Mutating a minibinder against a Rhodococcus ESAT-6-like protein

The target is an ESAT-6-like protein from Rhodococcus.

Target sequence: MGSEPLSAVLEELHDLCRSTGRVADELARGLGSVQPDIERVADGWVGASGSAFDAHWESVCSRARVVTRELASIAVVLDQATRDYAKADDSVALRVSVLNLE

Starting binder: SSSSSSSSSSSKKKKKALKKIEKKLKRLARLARKVIREQFDDPEEAEEIIEDFEESIEDLFEFLREVFA

The predicted pose of the binder on its target:
Amino acid sequence: MGSEPLSAVLEELHDLCRSTGRVADELARGLGSVQPDIERVADGWVGASGSAFDAHWESVCSRARVVTRELASIAVVLDQATRDYAKADDSVALRVSVLNLE
Amino acid sequence: SSSSSSSSSSSKKKKKALKKIEKKLKRLARLARKVIREQFDDPEEAEEIIEDFEESIEDLFEFLREVFA
């Protein structure tokens, strides 16, 4: 009868949610920290080749936004799973508390 | 054997910035790949999203290398 306690599952889900959220935040912050270096490369770079550079960077940013959005979506799914598990575990305790509040 | 070619107009400042950009972008892609591959519901879609991101980074650096070579 091997089993894993619900509290251990909840802790794992919380850890995964935090880790996923941290990576999404690091991606967004990382792109922001790259922006000054991009601007230095682009500085004084006008004409067609400068426009081509802007297009390549815009493509990277566009793809990064997709990745960031998907990471955030994963974090939401993990958070929802954590809440669902917590509701199942807390339903008995909550019922007792609600009865007392009435 | 070493290469003797260089471009004086590209400057050391832009090469230094390019190295920083490359390192940061590749690190971010690696971190994102790990989480998405492990947690995403559809592994085929996960690979496509990450490959598109990694490819856009590679395309950027191919362009930059040709310009600043």
């Amino acid at each position: 009868m091997g089993s894993e306690p619900l509290s251990a599952v909840l802790e794992e889900l919380h850890d995964l949610c935090r880790s996923t959220g941290r990576v999404a935040d690091e991606l967004a912050r990382g792109l922001g920290s790259v922006q000054p270096d991009i601007e230095r490369v682009a500085d004084g770079w006008v004409g067609a080749s400068g426009s081509a550079f802007d297009a390549h960077w815009e493509s990277v940013c566009s793809r990064a936004r997709v990745v960031t959005r998907e990471l955030a979506s994963i974090a939401v799914v993990l958070d929802q799973a954590t809440r669902d598990y917590a509701k199942a575990d807390d339903s008995v305790a909550l019922r007792v508390s609600v009865l007392n509040l009435e | 054997s070493s290469s003797s070619s260089s471009s004086s107009s590209s400057s050391k400042k832009k090469k230094k910035a390019l190295k920083k950009i490359e390192k940061k972008l590749k690190r971010l892609a690696r971190l994102a790949r790990k989480v998405i591959r492990e947690q995403f519901d559809d592994p085929e879609e996960a690979e496509e999203i990450i490959e598109d991101f990694e490819e856009s980074i590679e395309d950027l650096f191919e362009f930059l290398r040709e310009v600043f070579a």

All structures and binding effects described here are predictions from computer models of the interface, and none was measured.

Step 1. I21F with F40Y, when compared with the parent sequence (the best design so far, here the starting binder), produced much looser predicted binding. I21, in the binder's first helix, had rested against target V34, D37 and I38. The phenylalanine kept V34 but otherwise faced G30 and W57. In the binder's loop, position 40 moved from target I74 to E70 on becoming tyrosine. Binder K14 also lost its hydrogen bond to the target V41 backbone, L18 came off V41, and K20 no longer lay against D37. The larger ring at 21 may have displaced this end of the helix, but the two mutations were not tested separately. Both were dropped.

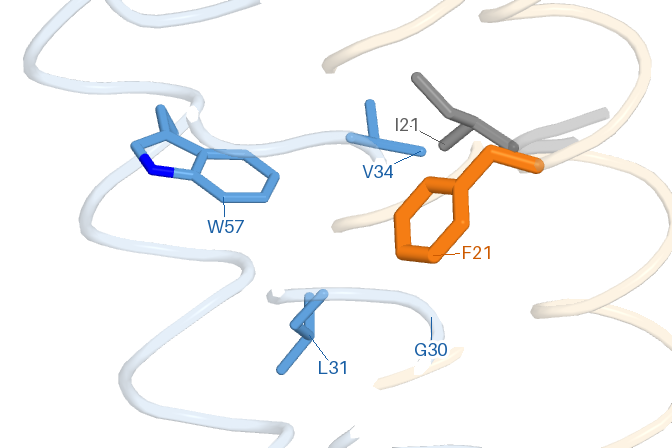
I21F near target G30, L31, V34 and W57, with the old binder laid onto the new pose, the old side chain in gray, the new one in orange and target residues in blue. These views use one predicted model apiece and draw its polar contacts as dashes; only those that persist from model to model count as bonds in the text.

Step 2. The predicted outcome of S56H for engagement of the target was a large loss. S56, in the binder's second helix, had sat against target V60. The histidine variant could not be placed reliably on the target, so its contacts are unknown. One plausible reading is that serine's small, polar side chain suits this spot and an imidazole ring is a poor substitute. The serine stayed.

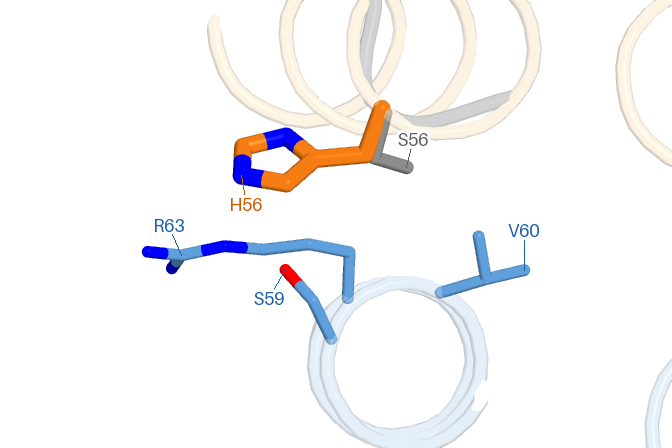
S56H beside target S59, V60 and R63.

Step 3. Against the target, the D52M form was predicted to perform on a par with the parent sequence. D52, in the second helix, had only grazed target R63, whereas methionine lay against it. A flexible, nonpolar side chain can cover part of an arginine, but any gain may have been offset by removing a negative charge near a positive one. The mutation was not kept.

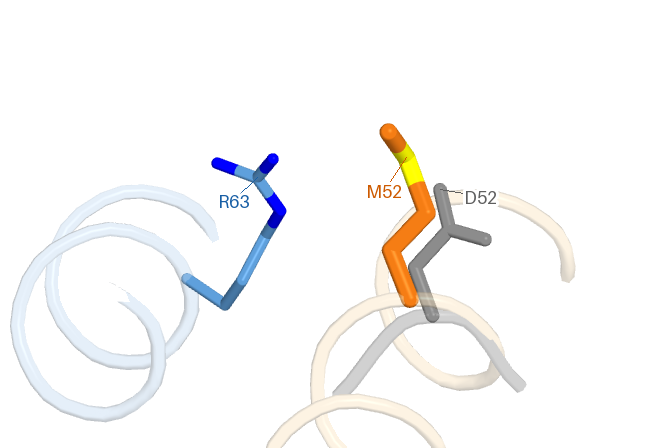
D52M next to target R63.

Step 4. K20D with L60A produced far looser modelled binding than the parent sequence. K20, in the first helix, had formed a salt bridge with target D37, and L60, in the second, had nestled among target F53, H56 and V60. No dependable pose emerged for the variant. Aspartate would be expected to repel D37, and alanine would leave much of the leucine's space empty. Either could account for the result, and both were discarded.

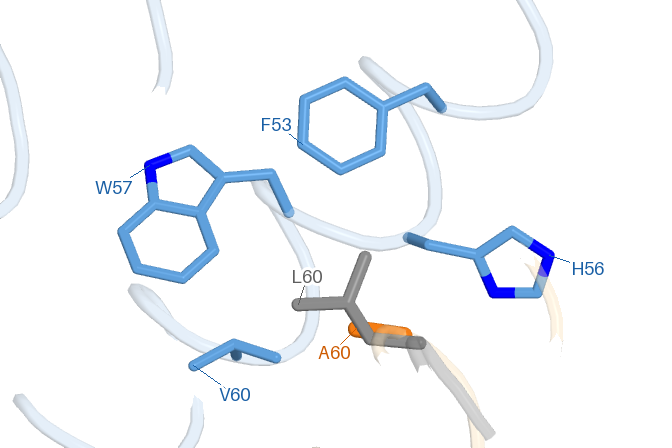
L60A among target F53, H56, W57 and V60.

Step 5. For I36V with F63I, the computed effect on target engagement was a severe loss. I36, in the first helix, had touched target L71, while F63, in the second, had lain against target W45, A52, F53 and H56. The model gave no trustworthy arrangement for the new complex. Both mutations shrank a hydrophobic side chain, and the second removed a ring from a largely aromatic patch, but this step could not apportion the blame. Neither was retained.

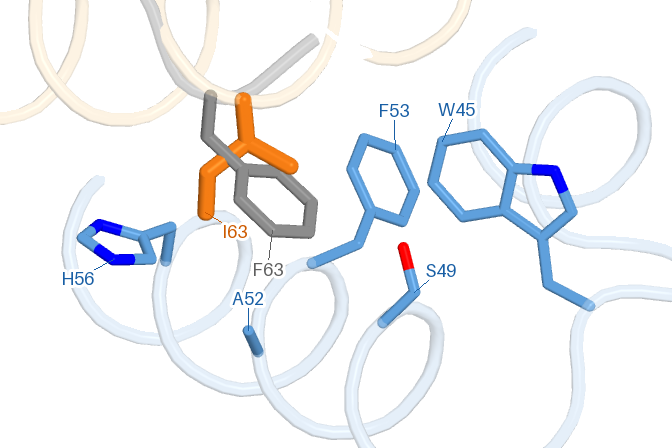
F63I with target W45, S49, A52, F53 and H56.

Step 6. The L18G form was expected to perform about as well as the parent sequence. L18, in the first helix, had leaned on target V41, which glycine hardly reached. Meanwhile, binder K14 gained a hydrogen bond to the backbone of target R40. Glycine removes the side chain and usually weakens a helix, so the result suggests that this leucine contributed little, or that the new hydrogen bond compensated. The parent sequence was unchanged.

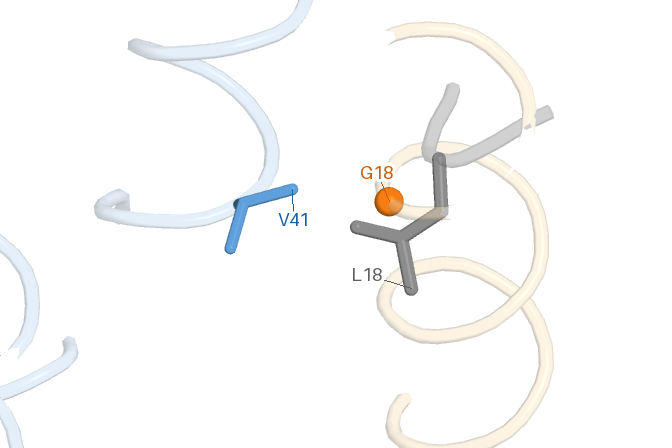
L18G opposite target V41.

Step 7. F63L, when compared with the parent sequence, gave much looser predicted binding. Leucine still met target A52, F53 and H56, but it lost the phenylalanine's contact with W45, a tryptophan in the target's loop. Binder L25 also came away from target W57. Because this mutation was made alone, it suggests that hydrophobicity was not enough at 63 and that the ring's reach and flat face mattered. That would fit the isoleucine variant in step 5 too. F63 stayed.

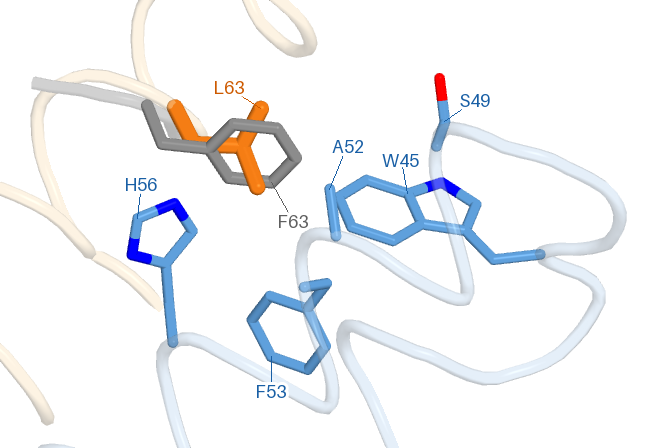
F63L with target W45, S49, A52, F53 and H56.

Step 8. The predicted outcome of K13L for target engagement was essentially no change. K13, early in the first helix, had only brushed target R40, and leucine found no lasting partner on the target. The position seemed to lie at the fringe of the interface, where exchanging a charge for a hydrophobic group had little to act on. The mutation was not carried forward.

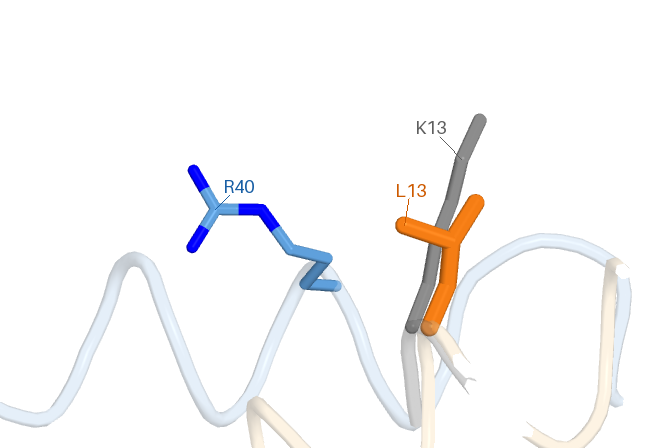
K13L near target R40.

Step 9. Against the target, the S56L form performed far worse than the parent sequence in the calculations. Serine's partner, target V60, might seem a natural match for leucine, yet the variant could not be positioned with any certainty. Histidine and leucine differ greatly in polarity but are both much larger than serine, so crowding is a reasonable inference for both results. The serine was again retained.

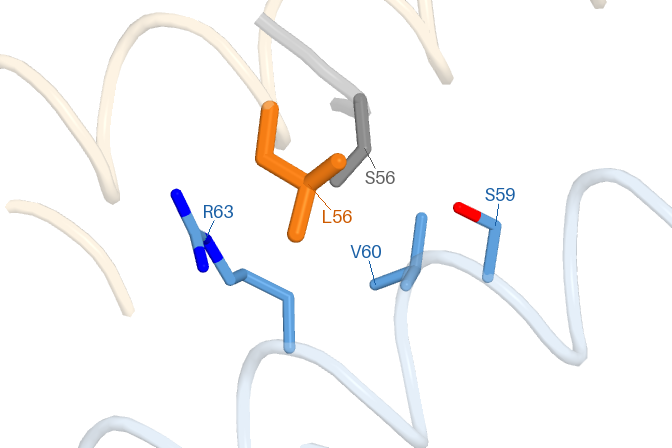
S56L beside target S59, V60 and R63.

Step 10. L60Y with L64Y produced much looser computed binding than the parent sequence. In the second helix, Y60 kept the leucine's contacts with target F53, H56 and V60 and added W57, while Y64 kept F53 but lost W45. Elsewhere, binder A32, I36 and Q39 picked up target L71, I74 and L78, respectively. At the other end of the first helix, K14 lost its hydrogen bond to the target V41 backbone, L18 left V41, and K20 no longer rested on D37. The bulkier rings may have tilted the binder, favoring one end at the other's expense. Both mutations were dropped.

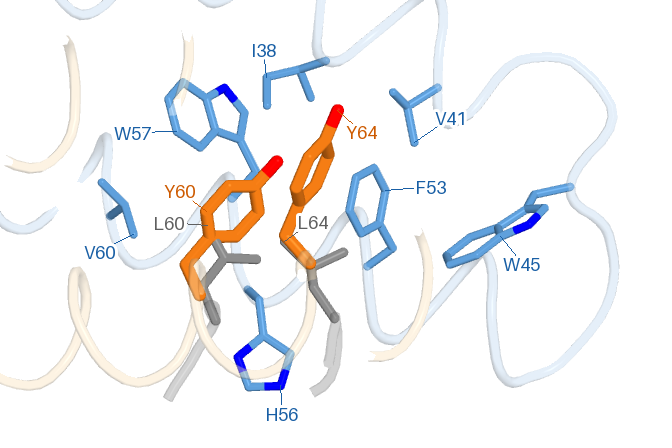
L60Y and L64Y among target I38, V41, W45, F53, H56, W57 and V60.

Step 11. For K20H, the modelled effect on engagement of the target was no real change. The lysine had lain against target D37 and formed a salt bridge with it, and histidine made a hydrogen bond to the same residue. A polar partner for D37 therefore seemed sufficient without a full positive charge, although the aspartate tried in step 4 would have offered neither a donor nor a favorable charge. K20 was left in place.

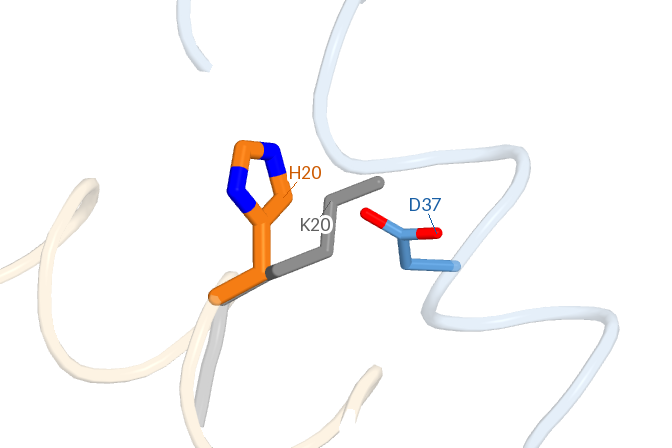
K20H facing target D37.

Step 12. The form carrying Q39K and F68V was predicted to perform on a par with the parent sequence. At the end of the first helix, lysine kept glutamine's contact with target L16 but lost I74. Near the binder's C terminus, valine still touched target W45, as phenylalanine had. Binder K20 no longer lay against target D37, L25 left W57, and the salt bridge from R27 to target E26 disappeared. Unless opposing effects cancelled, neither those contacts nor a ring at 68 was essential. Neither mutation was adopted.

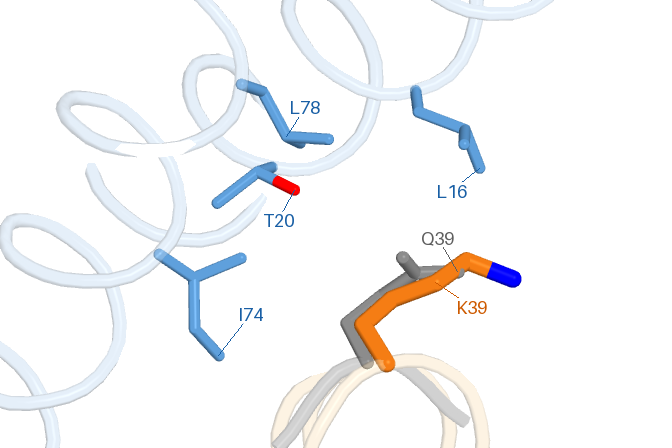
Q39K near target L16, T20, I74 and L78.

Step 13. I36L with F68L, when compared with the parent sequence, produced tighter predicted binding. Each leucine kept its predecessor's partner, target L71 for position 36 and target W45 for position 68. The differences appeared elsewhere: binder L60, F61 and L64 all gained contact with target I38, while K20 eased off target D37 and L25 off W57. The reshaped side chains may have let the second helix settle closer to the hydrophobic I38, but neither mutation can be credited alone. Both were carried forward in the new parent sequence.

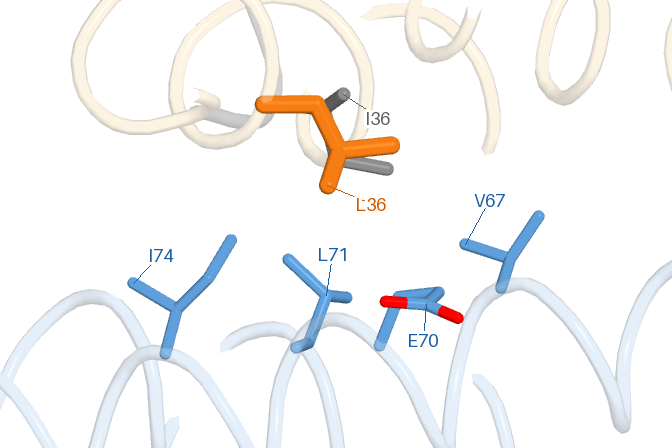
I36L with target V67, E70, L71 and I74.

Step 14. The predicted outcome of S56A with F61Y for target engagement was a large loss. In the new parent sequence, S56 had touched target S59 and V60, whereas alanine touched V60 and R63. F61, also in the second helix, had reached target I38, but tyrosine made no consistent target contact, and binder L60 and L64 lost I38 too. In the first helix, K24 gained a salt bridge with target D37, L28 moved from target E26 to target L31, and binder L31 picked up E26. Alanine is too small to cause crowding, so the loss may reflect the missing serine hydroxyl, the added tyrosine hydroxyl, or both. Neither mutation was kept.

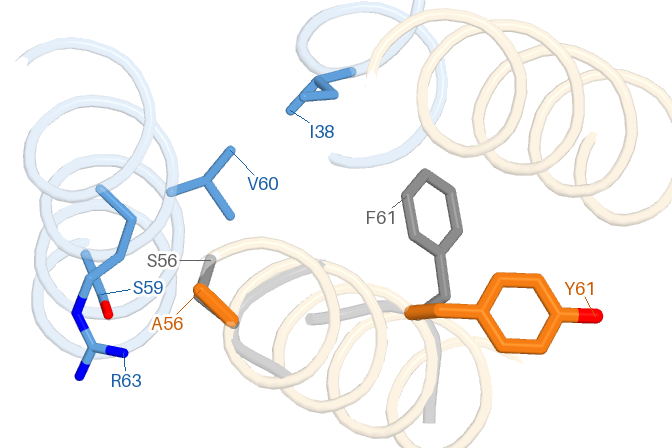
S56A and F61Y with target I38, S59, V60 and R63.

Step 15. Against the target, the V67E form was predicted to perform better than the parent sequence. Binder V67, near the end of the second helix, had rested on target W45. Glutamate preserved that contact and added a hydrogen bond to target S49, while binder F63 lost contact with S49 and F61 with target I38. Glutamate probably suited this spot because its methylene groups could lie against the tryptophan while its carboxylate reached the serine. V67E joined I36L and F68L in the parent sequence.

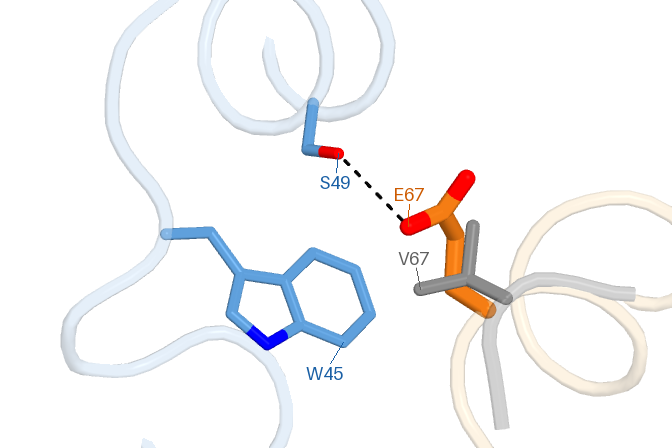
V67E beside target W45 and S49.

Step 16. L60W in the binder produced far looser modelled binding than the parent sequence. Leucine had fitted among target I38, F53, H56, W57 and V60, and tryptophan kept all of these except V60. Binder K14 gained a hydrogen bond to the target D43 backbone, but I49 lost target V67 and L64 lost target I38. The indole was probably too large to let the rest of the helix sit closely. The alanine and tyrosine results also fit a preference for a medium-sized side chain here, though both came with another mutation. L60 stayed.

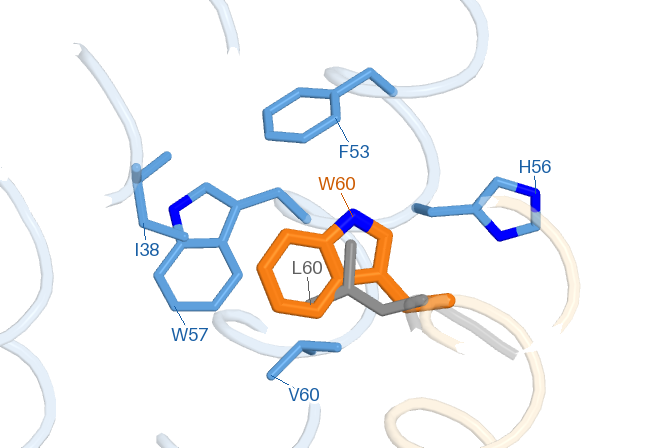
L60W among target I38, F53, H56, W57 and V60.

The best design overall was the one from step 15, carrying I36L, V67E and F68L. It was predicted to bind far better than the starting binder, and its interface was modelled with confidence.

Final binder: SSSSSSSSSSSKKKKKALKKIEKKLKRLARLARKVLREQFDDPEEAEEIIEDFEESIEDLFEFLREELA

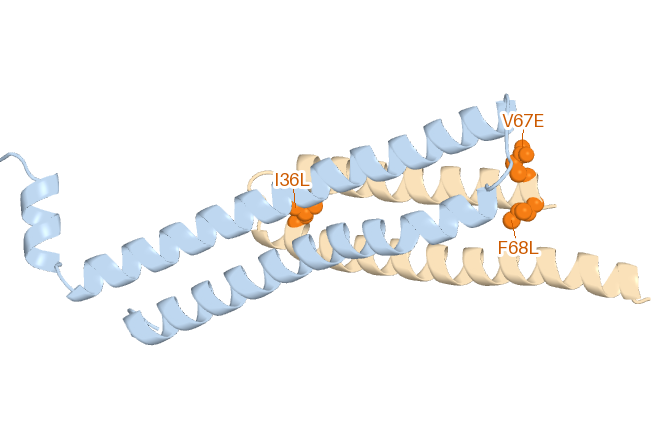
The whole final complex, with the target in pale blue, the binder in pale orange and the side chains that differ from the start as orange spheres.

For this target, the predictions favored a mostly hydrophobic face spread over two binder helices. In the first helix, I21 covered target V34, D37 and I38, L28 lay against E26, L27 and G30, and V35 and L36 met L71. In the second, binder F53 sat against target L27, R63, A64 and V67, while L60, F63, L64 and L68 covered the patch around target I38, W45 and F53. Binder positions 28, 35 and 53 were never varied, so their role was inferred from contacts alone.

The clearest predicted preferences were for serine at 56, a medium-sized hydrophobic residue such as leucine at 60, phenylalanine at 63, and glutamate at 67 to reach target S49 while still touching W45. Leucines at 36 and 68 were favored as a pair. Positions 13, 18, 20 and 52 tolerated the single mutations tried, without benefit. The predictions argued against bulk at 56, tryptophan at 60 and an aliphatic residue at 63. They also argued, less directly because these came in pairs, against larger or more polar rings at 21, 40, 61 and 64, alanine at 56 or 60, valine at 36, and an acid facing target D37.